Scientist: The target is the YubB ferredoxin-like domain-containing protein from Sphingomonadales.

Target sequence: MADHFIQGSFAFTCSIAEAALIEEAWQLAADLMGDFKPAPLSDELLAVFPPTIANNPISGFTAIFDDTNFPDFGADIRVESSTDDPMTSSVTIYSTIDFQPWPIAGLIQRCCQSSLAIAPVGFDWSFTCTKPYLDSFGGGWCAVFPDRIEIEFTREALSKALEGGIS

Starting nanobody: EVQLLESGGGEVQPGGSLRLSCAASGFTFRNYFMSWYRQAPGKQREWVSHIYDPFYIRYAESVKGRFTISRDNAKNTLYLQMSSLRAEDTAVYYCARRDSDLTPGGKVWGQGTLVTVKP

Predicted structure:
Amino acid sequence: MADHFIQGSFAFTCSIAEAALIEEAWQLAADLMGDFKPAPLSDELLAVFPPTIANNPISGFTAIFDDTNFPDFGADIRVESSTDDPMTSSVTIYSTIDFQPWPIAGLIQRCCQSSLAIAPVGFDWSFTCTKPYLDSFGGGWCAVFPDRIEIEFTREALSKALEGGIS
Amino acid sequence: EVQLLESGGGEVQPGGSLRLSCAASGFTFRNYFMSWYRQAPGKQREWVSHIYDPFYIRYAESVKGRFTISRDNAKNTLYLQMSSLRAEDTAVYYCARRDSDLTPGGKVWGQGTLVTVKP
Repeated sequence: MADHFIQGSFAFTCSIAEAALIEEAWQLAADLMGDFKPAPLSDELLAVFPPTIANNPISGFTAIFDDTNFPDFGADIRVESSTDDPMTSSVTIYSTIDFQPWPIAGLIQRCCQSSLAIAPVGFDWSFTCTKPYLDSFGGGWCAVFPDRIEIEFTREALSKALEGGIS
Repeated sequence: EVQLLESGGGEVQPGGSLRLSCAASGFTFRNYFMSWYRQAPGKQREWVSHIYDPFYIRYAESVKGRFTISRDNAKNTLYLQMSSLRAEDTAVYYCARRDSDLTPGGKVWGQGTLVTVKP
């Protein structure tokens, strides 16, 4: 029996205020996963995740996930003050099991506009398997900009390369 | 052009089963995540399942244990086997390809197939 994993580990810097938004959002996802009613969202979180459904204040946040009823980043987070700059935070996001690049990229884009205006955030991940099965290995990469998220999987990149060679 | 064409919808009694198919063309099918979504009347479209390869499969909590996604890369076809159907599964079901550019609404969609679970 084979086990399959999506693995990623990366860090980036952002402002203390942006890291606080990320921590609030992470806690919101955890509360929703545990079927708890969350506390009212801060004005700051609502501003970056404006509701997409009338009378549903979390709808803007849950919309970054595939299963809006099961908002799971599939990863752990660590937020630490920067040793070189007390006005910034270091945010580490990591998983060896079920890393979810789509909602993670969406979270960074929504919460970190000011830091992204200075420098984009990039990360990658891998698909792995305990057995050498066809189509069970690969990965992808993501670049988060203030106005867009670029994400590409190794299979898609390979397909584009092979099609370019044919045309 | 990229095309996705769903079929297999219909009316079924509670506890019944249906198998949906999605014929894909215009792209290298095996290299993309493929997904099923559904939209009940008056509700937002919701994710049901996705598959990257036979071993990277995810399901919405509401369908786990009842629905099975699969794909046949030789036939460029995505499937959804639905069993133990309930009234709340009534919806138009959509096949989707996940694009490499992750913008809201950046997926390629089919036209949908209606599944009705009669009370």

Colleague: Every structure and binding outcome here comes from prediction rather than measurement.

Scientist: What does Leu102Phe do in the binder's CDR3?

Colleague: The calculation is indifferent, so the starting design remains the reference. Like leucine, phenylalanine lies against target Trp102, Ile149 and Ile151, though a backbone hydrogen bond to Ile149 disappears. This hydrophobic patch seems to accept either side chain.

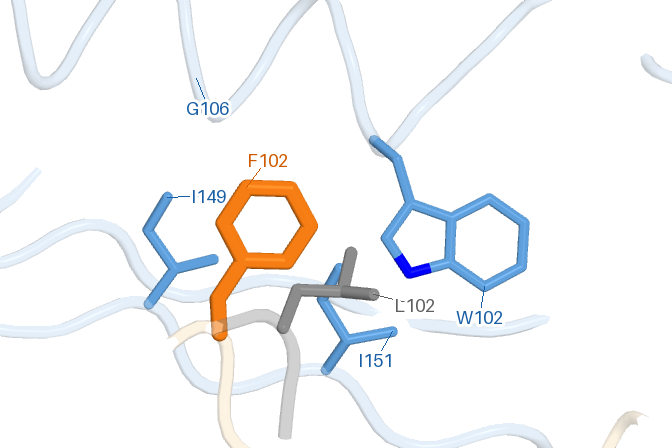
Leu102Phe, with the old side chain gray, the new one orange, and target Trp102, Gly106, Ile149 and Ile151 blue. The close-ups each come from a single predicted structure, whose polar contacts are dashed; the text goes by what most predictions agree on, which may be fewer bonds.

Scientist: And Phe33Leu + Ser100Ile, in CDR1 and CDR3?

Colleague: That pair is disfavored. In the reference, Phe33 meets target Trp102, Phe127 and Phe153, while Ser100 makes a backbone hydrogen bond with target Ile151. The variant cannot be placed reliably, so its contacts are unknown, and neither mutation can be blamed alone.

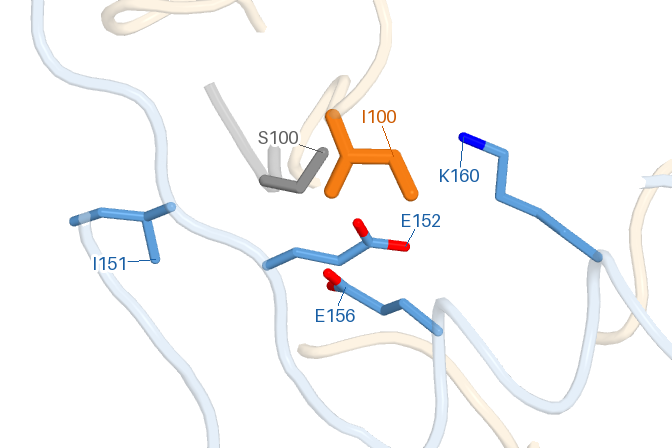
Ser100Ile with target Ile151, Glu152, Glu156 and Lys160.

Scientist: How about Asp53Tyr + Asp101Asn, in CDR2 and CDR3?

Colleague: The calculation favors it, and it becomes the reference. Asp53 sits against target Asp135; tyrosine keeps that contact and adds packing and a hydrogen bond with target Arg155. Asp101 only grazes the target, whereas asparagine hydrogen-bonds to its Glu156. Removing negative charges near acidic residues plausibly helps, though the two contributions cannot be separated.

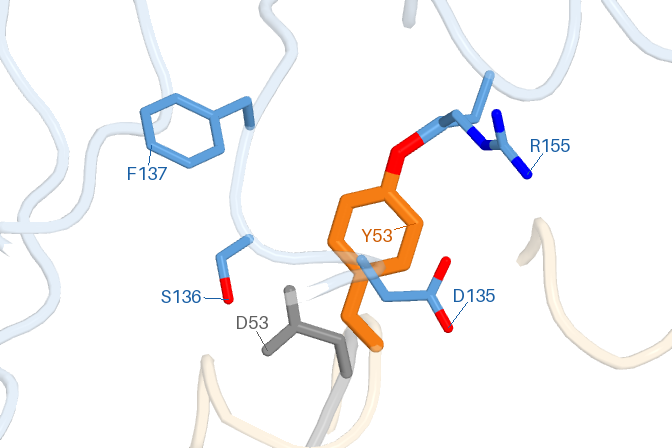
Asp53Tyr with target Asp135, Ser136, Phe137 and Arg155.

Scientist: What happens with Arg58His in CDR2?

Colleague: It is strongly disfavored. Arginine forms salt bridges with target Asp72 and Asp98 and rests against Gln100, while histidine hardly reaches Asp98. Being shorter and mostly neutral, it probably cannot serve this acidic site.

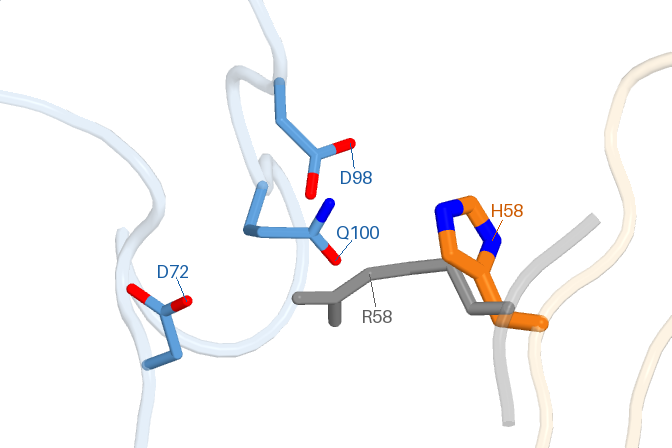
Arg58His with target Asp72, Asp98 and Gln100.

Scientist: And Tyr56Ile + Arg58Ala, both in CDR2?

Colleague: This variant is disfavored. Tyr56 touches target His4, Ile6, Phe127 and Ser136 and hydrogen-bonds to the backbone of Thr128 and Ser136; isoleucine keeps only Phe127. Alanine gives up the salt bridges. Either loss could matter, and the binder also shifts on the target.

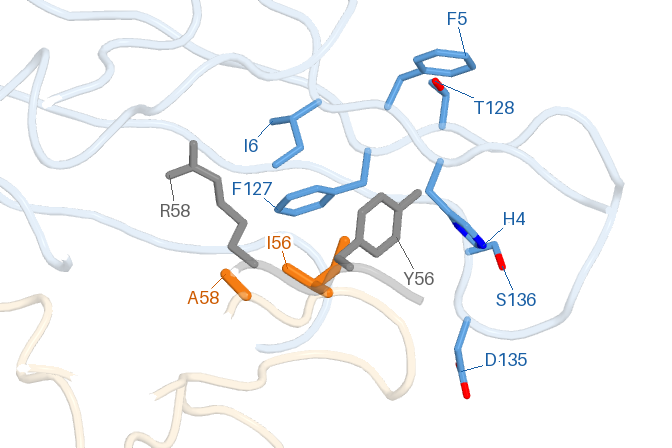
Tyr56Ile + Arg58Ala with target residues including His4, Ile6, Phe127, Thr128 and Ser136.

Scientist: How does Tyr32Asn + Arg98Tyr fare, in CDR1 and CDR3?

Colleague: The calculation disfavors it. Tyr32 packs against target Glu156 and hydrogen-bonds to it, while asparagine only brushes it. Binder Tyr98 still meets target Trp102 but cannot replace arginine's salt bridge with Asp66. Both lost polar interactions are possible causes.

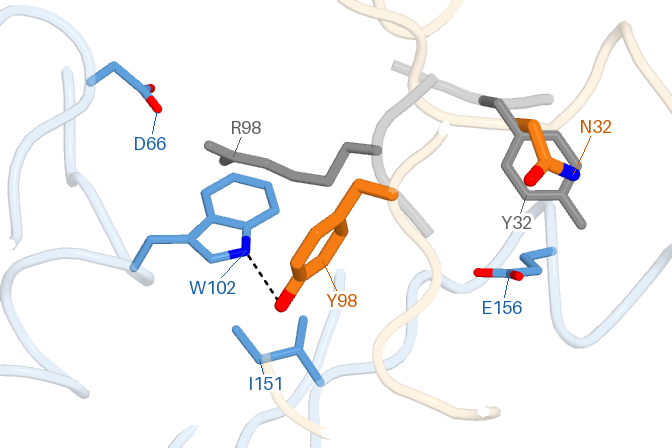
Tyr32Asn + Arg98Tyr with target Asp66, Trp102, Ile151 and Glu156.

Scientist: What about Arg58Gln?

Colleague: It is disfavored. Glutamine offers a hydrogen bond to target Asp98 in place of the salt bridges to Asp72 and Asp98. That suggests polarity alone is no substitute for arginine's charge and reach.

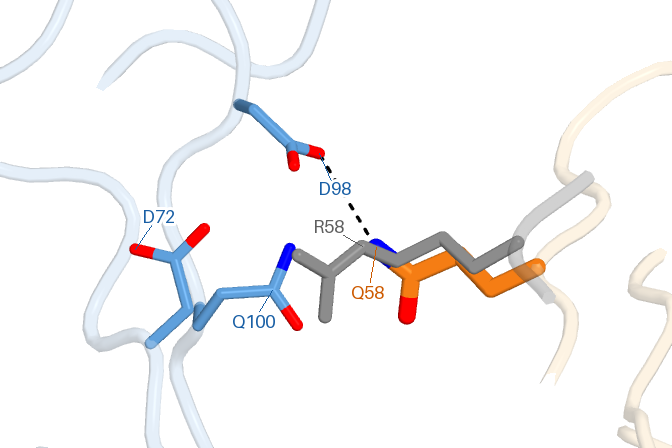
Arg58Gln with target Asp72, Asp98 and Gln100.

Scientist: And Ser100Val in CDR3?

Colleague: Valine is disfavored. It keeps serine's contact with target Phe153, adds Ile151 and gains a backbone hydrogen bond to Trp102, but loses the hydrogen bond to Glu156. A small polar side chain may suit this spot better than a branched hydrophobic one.

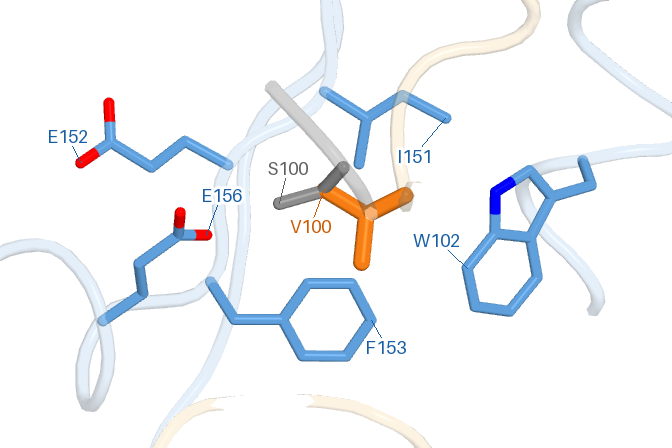
Ser100Val with target Trp102, Ile151, Glu152, Phe153 and Glu156.

Scientist: What does Tyr52Leu do in CDR2?

Colleague: The calculation disfavors it. Both side chains meet target Phe127 and Phe153, but binder Tyr56 loses its contact with target His4 and its hydrogen bonds to the target backbone. The ring at position 52 may help hold that neighbor in place.

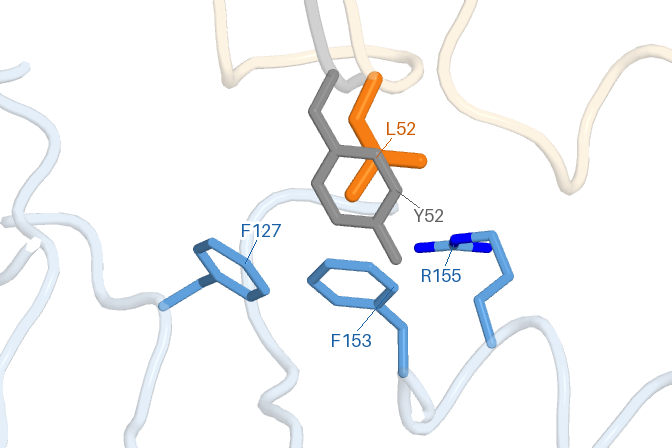
Tyr52Leu with target Phe127, Phe153 and Arg155.

Scientist: How about Tyr53Asp + Ser100Ile?

Colleague: That combination is heavily disfavored. It removes the tyrosine that engages target Asp135 and Arg155, along with the serine that hydrogen-bonds to target Glu156. Returning an acid beside Asp135 could hurt, but no trustworthy model of the complex emerges to show what replaces those contacts.

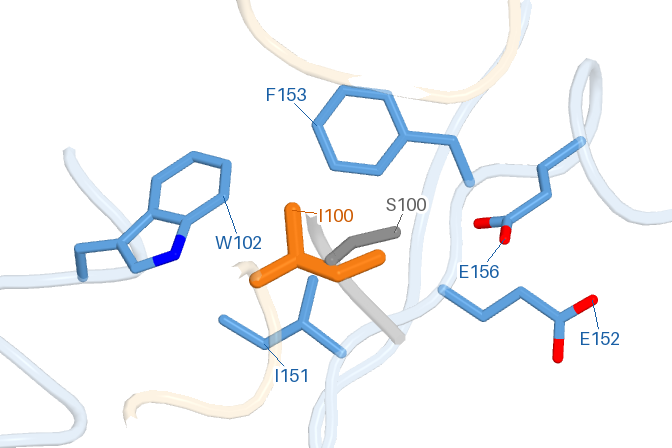
Ser100Ile with target Trp102, Ile151, Glu152, Phe153 and Glu156.

Scientist: And Tyr52Phe?

Colleague: It comes out about even, so the reference keeps tyrosine. Phenylalanine stays against target Phe153 and trades Phe127 for Arg155. Taken with the leucine variant, this suggests the aromatic ring matters more than the hydroxyl.

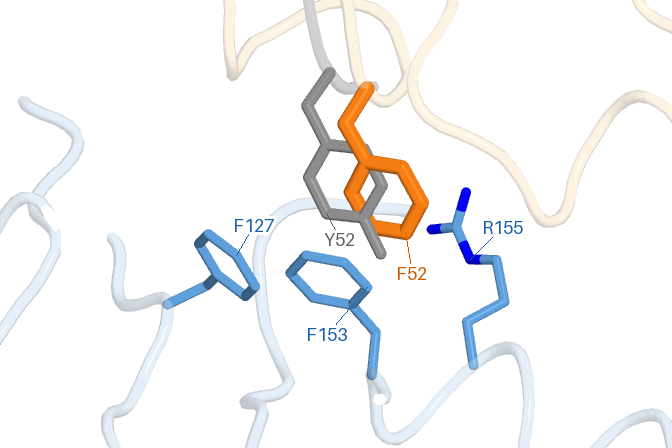
Tyr52Phe with target Phe127, Phe153 and Arg155.

Scientist: What happens with Thr103Phe in CDR3?

Colleague: It is favored and joins the reference. Threonine has no consistent partner, whereas phenylalanine reaches target Ile64, Gly106 in a helix and Ile149 in a strand. The larger ring probably buries hydrophobic surface that threonine leaves uncovered.

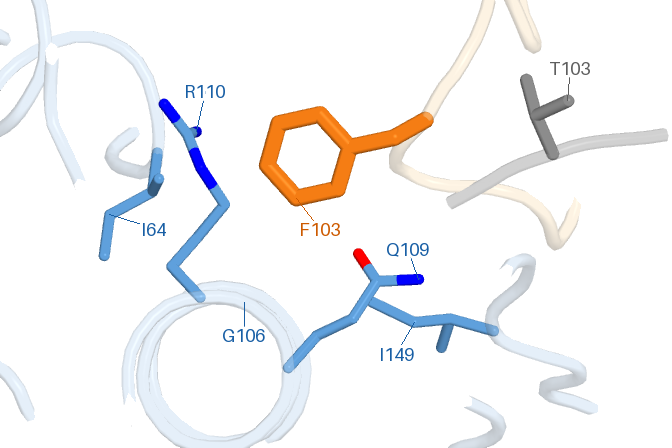
Thr103Phe, with the old binder overlaid on the new pose, beside target Ile64, Gly106, Gln109, Arg110 and Ile149.

Scientist: And Pro54Gly + Gly105Pro, in CDR2 and CDR3?

Colleague: The calculation strongly favors the pair, and both carry forward. Glycine gives up Pro54's contact with target Asp135, while Pro105 settles against target Trp102, where Gly105 has no lasting contact. Binder Ser100 also gains packing and a backbone hydrogen bond with that tryptophan. A stiffer CDR3 or a more relaxed CDR2 could explain the gain, but no variant separates them.

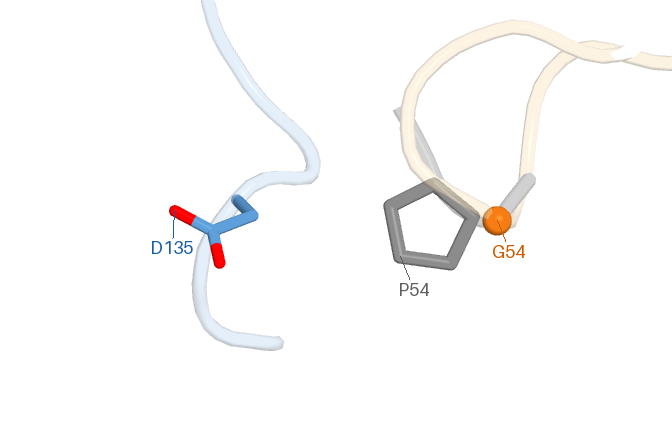
Pro54Gly with target Asp135.

Scientist: How does Tyr53Asn + Arg58Thr fare?

Colleague: It is disfavored by a wide margin. Asparagine hydrogen-bonds to the backbone of target Asp135 but loses tyrosine's hold on Arg155. Threonine keeps none of arginine's contacts with target Asp72, Asp98 and Gln100. The single mutations at position 58 suggest that losing arginine explains at least part of this.

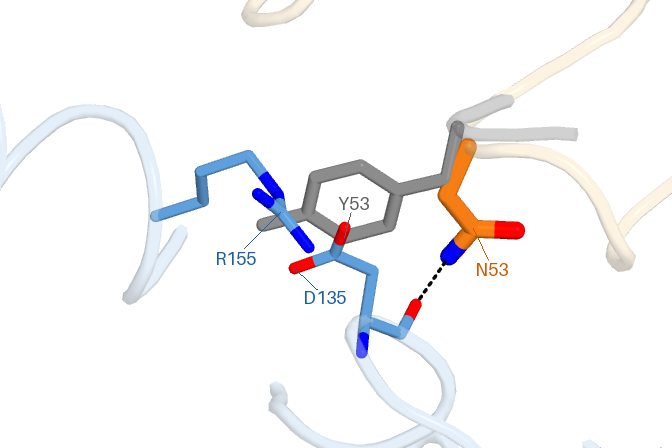
Tyr53Asn with target Asp135 and Arg155.

Scientist: What about Tyr52Phe + Arg58His?

Colleague: This variant is strongly disfavored. Phe52 keeps target Phe127 and adds Phe153. His58 hydrogen-bonds to target Asp98 and Gln100, but the salt bridges are gone. Histidine is the likelier cause, since on an earlier reference it is costly alone while Tyr52Phe is neutral.

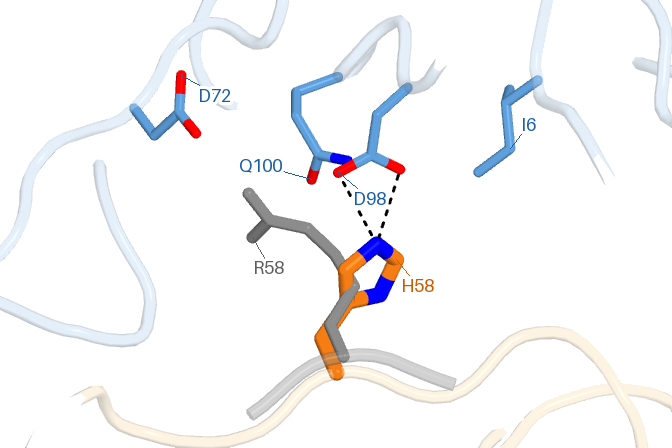
Arg58His with target Ile6, Asp72, Asp98 and Gln100.

Scientist: And Phe55Gly + Leu102Thr, in CDR2 and CDR3?

Colleague: The calculation disfavors it. Phe55 covers target His4, Asp135 and Ser136, whereas glycine scarcely meets His4, and binder Tyr53 and Tyr56 lose contacts too. Thr102 replaces a lightly engaged leucine and gains a backbone hydrogen bond to target Trp102. Losing the ring may unsettle CDR2, though that mutation is not isolated.

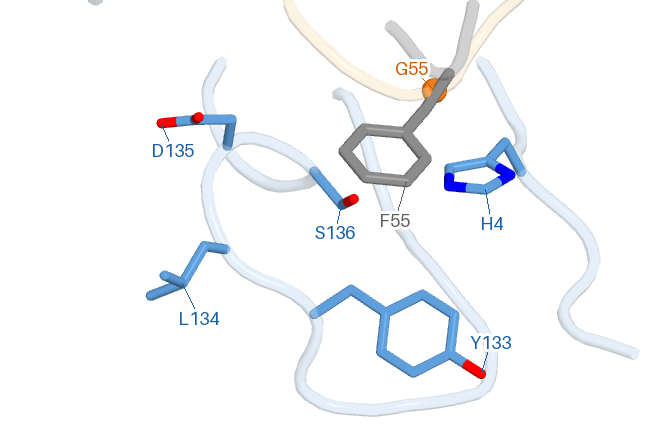
Phe55Gly with target His4, Tyr133, Leu134, Asp135 and Ser136.

Scientist: What does Phe55Tyr + Ser100Val do?

Colleague: It is sharply disfavored. Tyr55 has the same partners as phenylalanine. Val100 keeps target Phe153 but loses the packing and backbone hydrogen bond with Trp102. Valine probably contributes, being disfavored alone earlier, but a cost from the added hydroxyl cannot be excluded.

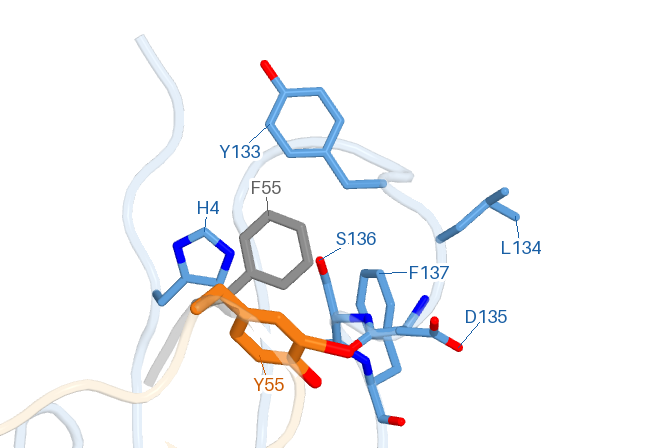
Phe55Tyr with target residues including His4, Asp135 and Ser136.

Scientist: And Phe103Pro in CDR3?

Colleague: Proline is strongly disfavored. Both residues touch target Trp102, Gly106 and Ile149, so those partners do not explain it. However, binder Ser100 loses its interactions with target Trp102 and Phe153, suggesting that proline's constrained backbone reshapes the loop.

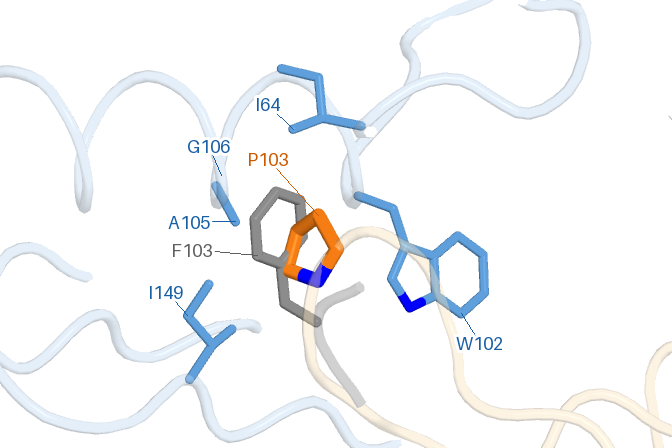
Phe103Pro, with the old binder overlaid on the new pose, beside target Ile64, Trp102, Ala105, Gly106 and Ile149.

Scientist: Which design comes out best overall?

Colleague: The one carrying Asp53Tyr + Pro54Gly + Asp101Asn + Thr103Phe + Gly105Pro. It is strongly favored over the start, and its interface is predicted with confidence.

Final sequence: EVQLLESGGGEVQPGGSLRLSCAASGFTFRNYFMSWYRQAPGKQREWVSHIYYGFYIRYAESVKGRFTISRDNAKNTLYLQMSSLRAEDTAVYYCARRDSNLFPPGKVWGQGTLVTVKP

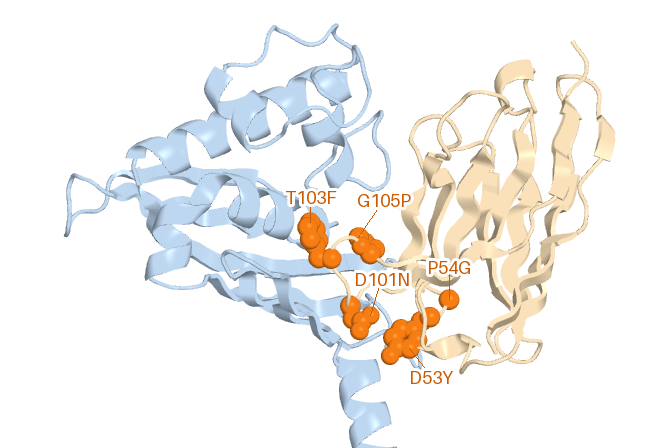
The whole final complex, with the target pale blue, the binder pale orange and side chains that differ from the start as orange spheres.

Scientist: So what does this target want from a binder?

Colleague: Most clearly, the predictions favor a long, positive side chain at binder position 58, where arginine pairs with the target's loop residues Asp72 and Asp98. Binder Arg98 similarly pairs with target Asp66, though its worth is never isolated.

They also favor aromatic rings at binder position 52, near target Phe127 and Phe153, and at 103, against target Trp102, Gly106 and Ile149. A small serine suits binder position 100, joining Phe33 and Pro105 around the target's Trp102. The preferred CDR2 has Tyr53 against target Asp135 and Arg155, followed by its own Gly54, Phe55 and Tyr56. Support for those four, like that for binder Phe33, Asn101 and Pro105, comes only from paired mutations.

For predicted binding, avoid shorter or neutral residues at binder position 58, branched hydrophobic ones at 100, leucine at 52 and proline at 103.